# Reshaping an antibody against an IraD/Gp25-like protein

The starting design was an antibody Fv set against an IraD/Gp25-like domain-containing protein from Lachnospiraceae. All structures and outcomes here are a structural model's predictions, plausible but never measured.

Target sequence: MAVVFVGFDYMNEEIVAEIKRNVTALLETPEGSCPGDRAYGISFDFVDMPINVAKNLAALSVIDKLEVYEPRVELKEITTETDLESGHLKNIYLIGPNKDYEETEADEE

Starting design: VH: EVQLVESGGGVVQPGRSLRLSCAASGFIIGLDAMHWVRQAPGKGPEWVAVIKRLRGGTHSADSVKGRFTISRDNSFNTLYLQMNSLGPEDTAVYYCARESVSISDNKVTPGETFWGQGTLVTVSS VL: QSVLTQPPSVSGAPGQRVTISCTGSSSKTGDGKSIHWYQQLPGRAPKLLIFDNNKRASGVPDRFSGSKSGTSASLAITGLQTEDEAYYYCQSKDRGVRGMVFGGGTKVTVL

Predicted starting complex, target first:
């Protein structure tokens, strides 16, 4: 899978780097593989389904996980392409700022 | 056509339990986030709990945490709310609500919400 | 929980325009949030009018419109009709856990 970050130019570069690390780690981790948090990561159970069904299920899973683990971003678009090296399908996730996110005193740290 | 039909409401004494059901049709219940929302007489709606799409987990409002459990049965396309240790403050009409997402032309946007007609729960001695 | 503030009531004559404000806390849930609007007729379930700030739900007349600026969202009803007399609620998402946060409601009275 691939992740593209758009629309973060207005943010502090250190914060953007943190966001990119958090999102990349989340999306690359299989759900259930983290002993300290079995919900962390995303499900890969639907990779063998028809392409439109698999894409929609992948998007739905990513939406829910971002809201929990990196609420400063949201999924804007999802596309599916053939990976020329493997011949398998891969999802491309377009990630942008979450316009609904608001900092609180508890979250300012 | 999307339909949500709540059932299982009634009059119960304080301290008792009640299980609400929400039968869904016209969509696959496991693919959307599903909510319970309640509305006490003369008051506005109050969110109670959510079960997220797929295996995204559950969350509940602080006012019901530890007492209420949201769940679903995908085989029967049905959402549930198990309500334990009921008190008078839990008297309300309980609605189930669907939160959908639109994925069109690769774009991911919020979809429409849809609510059932509600089922009344009255907690009185 | 987070608070969305609405005026308790607004009124207008038939054919007039009324607006209902929905304001969130500057440090909590209101600013930047997607806002939904519901109409609730007496004895009925809430019915979605506007979702994602300004999108009309299926079957909702175009005299209902939504807008948002900063921490404040607004529902406008133009061409006010007697059947528009109802309670109107704004709703946002609770950050972090994806719950719903509702405003206290606004009664629209048609004079």

Numbering runs sequentially along each chain. The heavy-chain CDR-H3 loop lay along a target strand, where its N106 and V108 made backbone hydrogen bonds with target I78 and K76. It also covered part of a target helix, where heavy-chain R53 formed a salt bridge with target D64. Light-chain K93 and R98 paired with target E67, while light-chain K33, S34 and R95 met the target loop at D100 to E102.

1. Heavy-chain N106Y with light-chain S26H/R95N was predicted to diminish binding sharply. N106 had hydrogen-bonded to target K55 and rested against target I78 and T79, while R95 had leaned on target Y101 and E102. The model found no reliable placement for this variant. A bulky tyrosine may fit poorly beside the strand, though any of the swaps could be responsible.

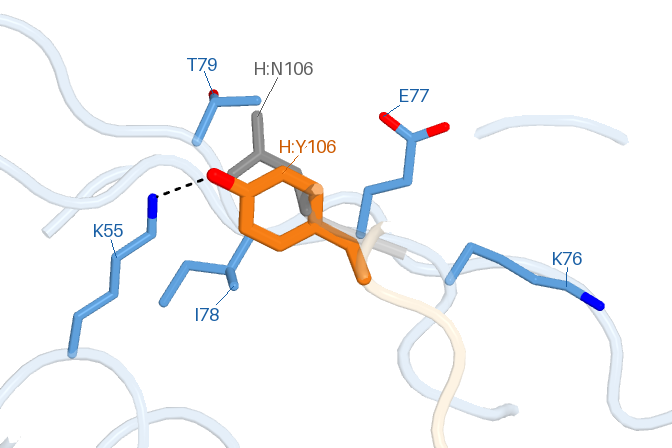
Heavy-chain N106Y near target K55, I78 and T79, with the old side chain gray, the new one orange and target residues blue. Throughout, dashed lines are the polar contacts of just the one model drawn; the text goes by what most predictions agree on, which may be fewer bonds.

2. With heavy-chain R53K/L54V/R55I, predicted affinity decreased steeply. This stretch of CDR-H2 had supplied salt bridges from R53 to target D64 and from R55 to target E31, with L54 touching target S61. No trustworthy pose emerged. Lysine keeps a charge but lacks arginine's broad hydrogen-bonding head, and isoleucine offers neither, so weaker polar pairing is a possible cause.

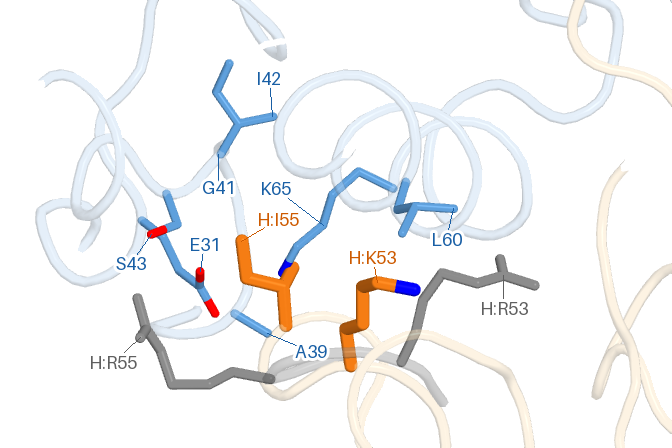
Heavy-chain R53K/R55I laid onto the earlier pose, near target E31, S43 and L60.

3. The variant with heavy-chain L54P and light-chain K93P was predicted to bind worse. The antibody sat differently, with P54 against target L60 and I63 instead of S61. P93 lost the lysine's salt bridge to target E67. Proline also restricts the backbone, which may have disturbed either loop.

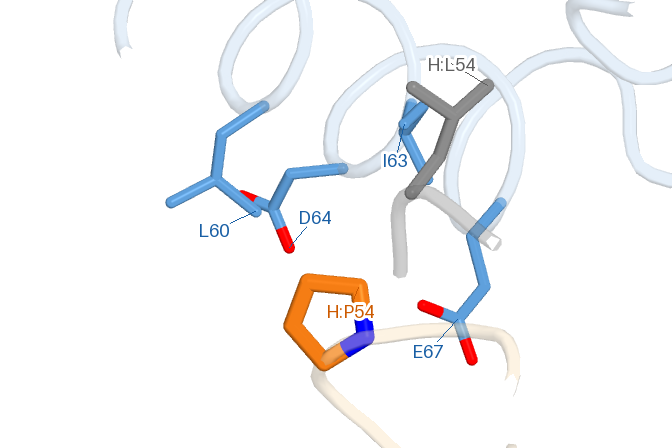
Heavy-chain L54P near target L60 and I63, with the old binder laid onto the new pose.

4. Heavy-chain V108L with light-chain R98M was far less likely to bind, by the model. V108 had nestled between target I63 and the strand at L75 to E77, and R98 had paired with target E67. The new pose was too uncertain to read. Valine suits an extended backbone better than leucine does, but methionine's lack of charge could also have mattered.

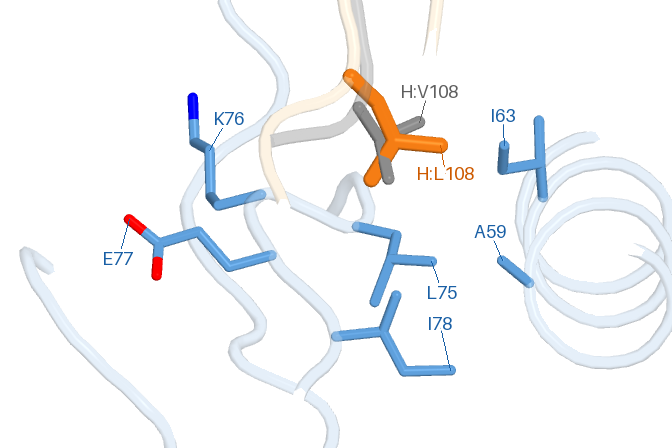
Heavy-chain V108L beside target I63, L75, K76 and E77.

5. Heavy-chain D105G/P110Y was predicted to boost binding. Neither old residue had held a steady contact. Now the G105 backbone hydrogen-bonded to target K55, while Y110 lay against target I63 and E74 and hydrogen-bonded to the backbone of target L75. Tyrosine's ring and hydroxyl seem suited to this partly greasy, partly polar spot. The pose shifted and some CDR-H2 contacts were lost, including the bridge to target E31. This became the best design so far.

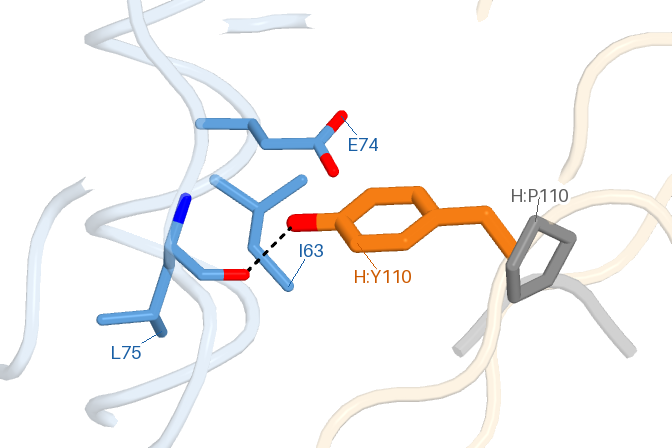
Heavy-chain P110Y with target I63, E74 and L75.

6. Predicted affinity increased with light-chain G30R/D31G/G96R. R30 reached target Y10, which the glycine had not, while G31 and R96 made no lasting contact. In a shifted pose, light-chain S34 regained a backbone hydrogen bond to target D100, and light-chain R95 settled against target Y101. The added positive charge may have complemented the acidic target loop. All three swaps were carried forward.

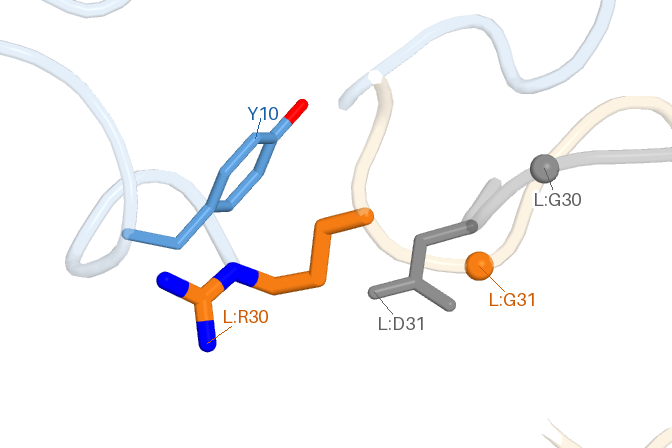
Light-chain G30R/D31G near target Y10, with the old binder laid onto the new pose.

7. Predicted binding was reduced by heavy-chain I103T/G105R with light-chain R30K. T103 hydrogen-bonded to target N56 but gave up isoleucine's nonpolar contact with target A59. R105 lost the backbone bond to target K55, and heavy-chain N106 lost its bond to target T79. K30 still touched target Y10, so the cost probably lay in CDR-H3.

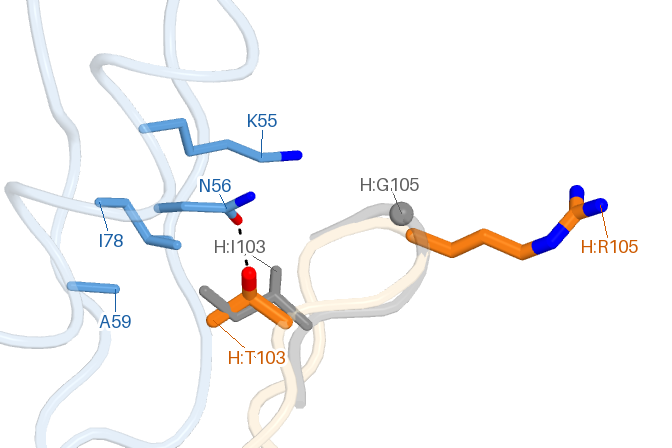
Heavy-chain I103T/G105R near target K55, N56 and A59.

8. Heavy-chain I103P/G105Q with light-chain R30F was predicted to bind much worse. P103 kept the helix contacts and added target L60, but F30 left target Y10. Q105 only grazed target I78 and missed the bond to target K55, while heavy-chain N106 again lost its bond to target T79. This turn may need glycine's backbone freedom to seat its neighbor.

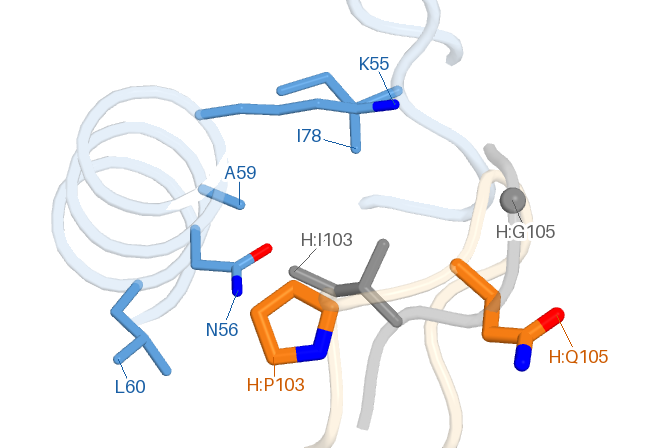
Heavy-chain I103P/G105Q among target K55, N56, A59, L60 and I78.

9. Heavy-chain Y110T with light-chain K93N/R95L lowered predicted affinity. T110 hydrogen-bonded to target K99 but abandoned target I63, E74 and L75. N93 gained a hydrogen bond to target D100, and L95 kept target Y101 while trading P71 for D100. Light-chain D52 lost its salt bridge to target K99. The new polar contacts apparently did not cover these losses.

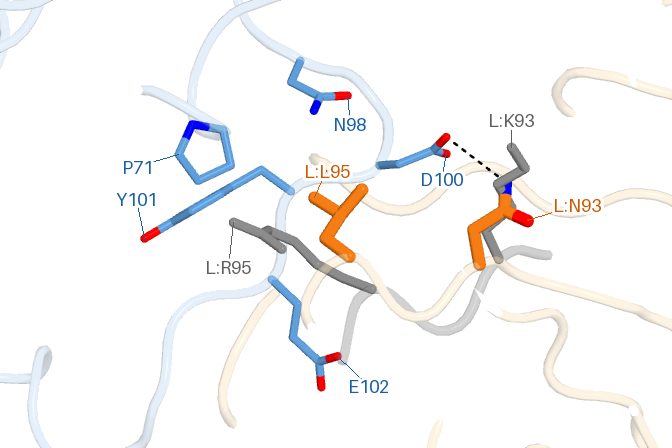
Light-chain K93N/R95L near target P71, D100 and Y101.

10. Heavy-chain I103F with light-chain S34Y was less likely to bind, by the model. F103 added target L60 to the isoleucine's contacts. Y34 leaned on target K99, without the backbone bond that serine had made to target D100. Heavy-chain R53 also switched its salt bridge from target D64 to E67. The larger rings may have nudged existing polar pairs apart.

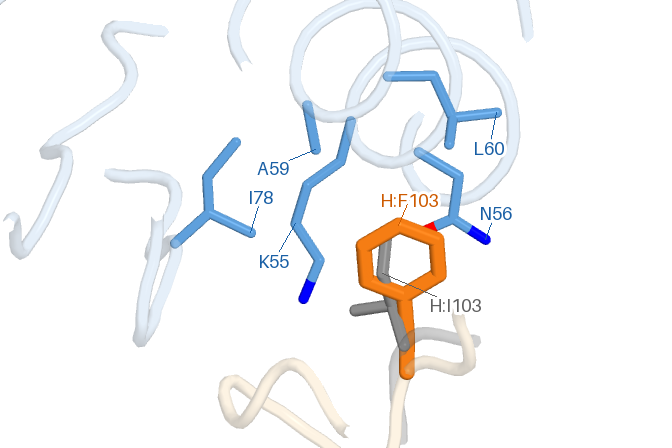
Heavy-chain I103F against target N56, A59 and L60.

11. For heavy-chain Y110R with light-chain K28N, predicted binding was greatly reduced. R110 formed salt bridges with target E74 and D100, but sat near the like charge of target K99 and lost tyrosine's hold on target I63 and L75. Light-chain position 28 only skimmed the target's acidic tail, before and after. The pose shifted, and the new bridges seem to have been a poor substitute for the ring.

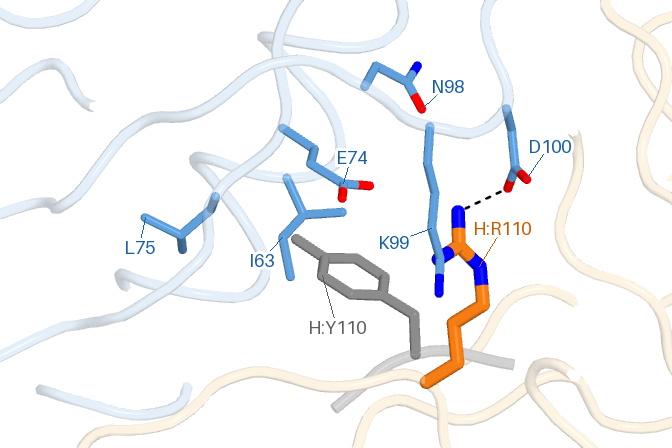
Heavy-chain Y110R among target I63, E74, L75, K99 and D100.

12. Heavy-chain Y110R with light-chain G32P/R95Y was predicted to diminish binding. R110 again bridged target E74 and D100 while crowding target K99. P32, like the glycine, just brushed that lysine. Y95 spread further than arginine had, adding target E67, N98 and D100, but light-chain R98 lost its bridge to target E67. Broader contact did not bring a net gain.

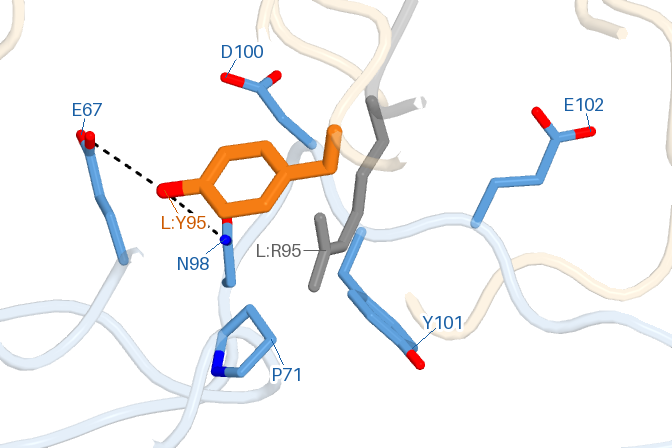
Light-chain R95Y near target E67, P71, N98, D100 and Y101.

13. Predicted binding was improved by heavy-chain A33K with light-chain K28N/V97G. Where alanine had made no steady contact, K33 formed a salt bridge with target E67, while light-chain R98 lost its own. N28 now hydrogen-bonded to target Y10 and the backbone of target Y101. G97 scarcely met the target, but light-chain R95 gained a bridge to target E102. K28N had made no such bonds in variant 11, so its value probably depends on its surroundings. This became the best design so far.

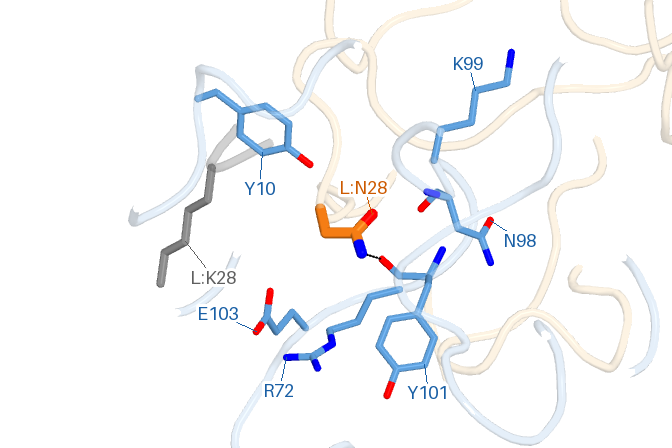
Light-chain K28N near target Y10 and Y101, with the old binder laid onto the new pose.

14. Predicted affinity fell sharply with heavy-chain V108K and light-chain R96E. V108 had sat against target L75 and K76, bonding to the K76 backbone, and R96 had hovered near target D107 and E109. The model could not place the variant with confidence. Each swap put a charge near like charges on the target, so repulsion is a plausible contributor.

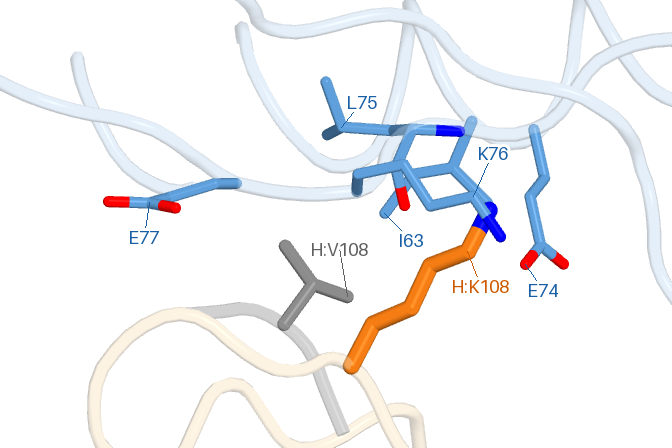
Heavy-chain V108K beside target L75, K76 and E77.

15. Heavy-chain R53N/V101L with light-chain G97R was predicted to bind far worse. N53 kept only a hydrogen bond to target D64, losing arginine's salt bridge and its contact with target L60. L101 pressed more fully against target L60 and I63, and R97 bridged to target E74, but light-chain R95 lost its bridge to target E102. The lost salt bridges may have outweighed these gains.

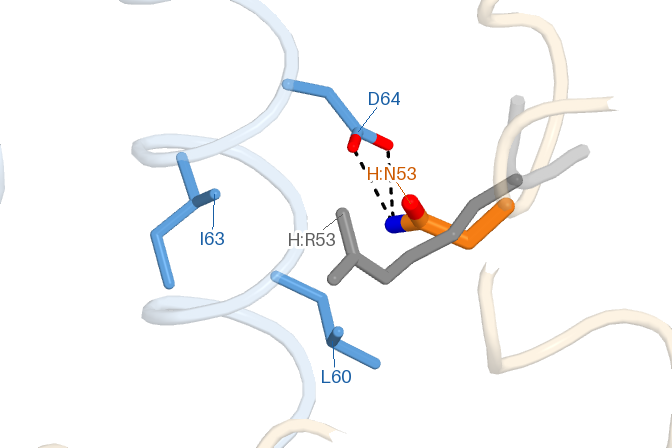
Heavy-chain R53N near target L60, I63 and D64.

16. Heavy-chain Y110R with light-chain N28K/R96G was much less likely to bind, by the model. R110 once more exchanged target I63 and L75 for bridges to E74 and D100. K28 paired with target E108 but gave up the hydrogen bonds to target Y10 and Y101. G96 made no steady contact, and heavy-chain N106 lost its bond to target K55. Salt bridges again appeared to be poor replacements for close-fitting contacts.

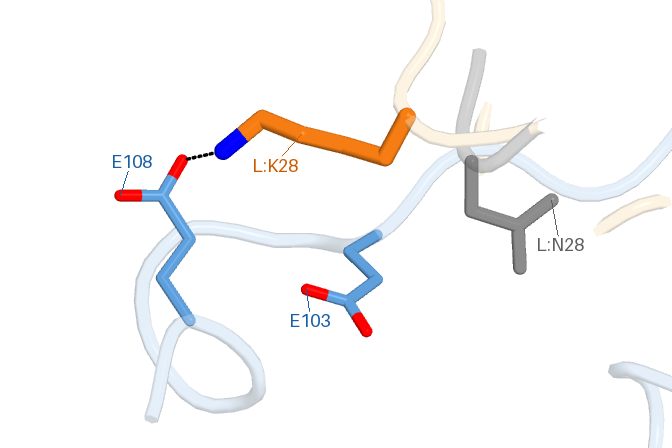
Light-chain N28K near target E103 and E108, with the old binder laid onto the new pose.

The best design overall was variant 13, carrying heavy-chain A33K/D105G/P110Y and light-chain K28N/G30R/D31G/G96R/V97G. It was predicted to bind far better than the start, and the model was confident in its interface.

Final design: VH: EVQLVESGGGVVQPGRSLRLSCAASGFIIGLDKMHWVRQAPGKGPEWVAVIKRLRGGTHSADSVKGRFTISRDNSFNTLYLQMNSLGPEDTAVYYCARESVSISGNKVTYGETFWGQGTLVTVSS VL: QSVLTQPPSVSGAPGQRVTISCTGSSSNTRGGKSIHWYQQLPGRAPKLLIFDNNKRASGVPDRFSGSKSGTSASLAITGLQTEDEAYYYCQSKDRRGRGMVFGGGTKVTVL

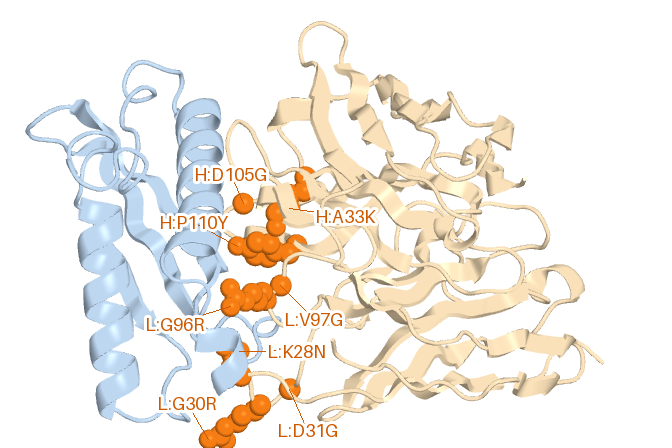
The final complex, with the target pale blue, the binder pale orange and side chains that differ from the start as orange spheres.

Because swaps always came in groups, preferences at single positions remain inferences. Along the target strand and neighboring helix, the predictions favor a flexible glycine at heavy-chain 105, with asparagine at 106 and valine at 108 making backbone bonds to target I78 and K76. They also favor a medium-sized nonpolar side chain at heavy-chain 103, and tyrosine at 110 to cover target I63 and reach the L75 backbone.

The helix's acidic residues appear to want positive partners: heavy-chain R53 for target D64, and heavy-chain K33 and K52 for target E67. On the target loop from K99 to T104, the model favors small hydrogen-bonding residues at light-chain 28 and 34, with light-chain D52 facing target K99 and light-chain K33 and R95 facing target E102.

The predictions argue against enlarging heavy-chain 105, 106 or 108, replacing heavy-chain R53, or placing acid near the target's acidic tail. They also discourage trading the tyrosine at heavy-chain 110 for extra salt bridges.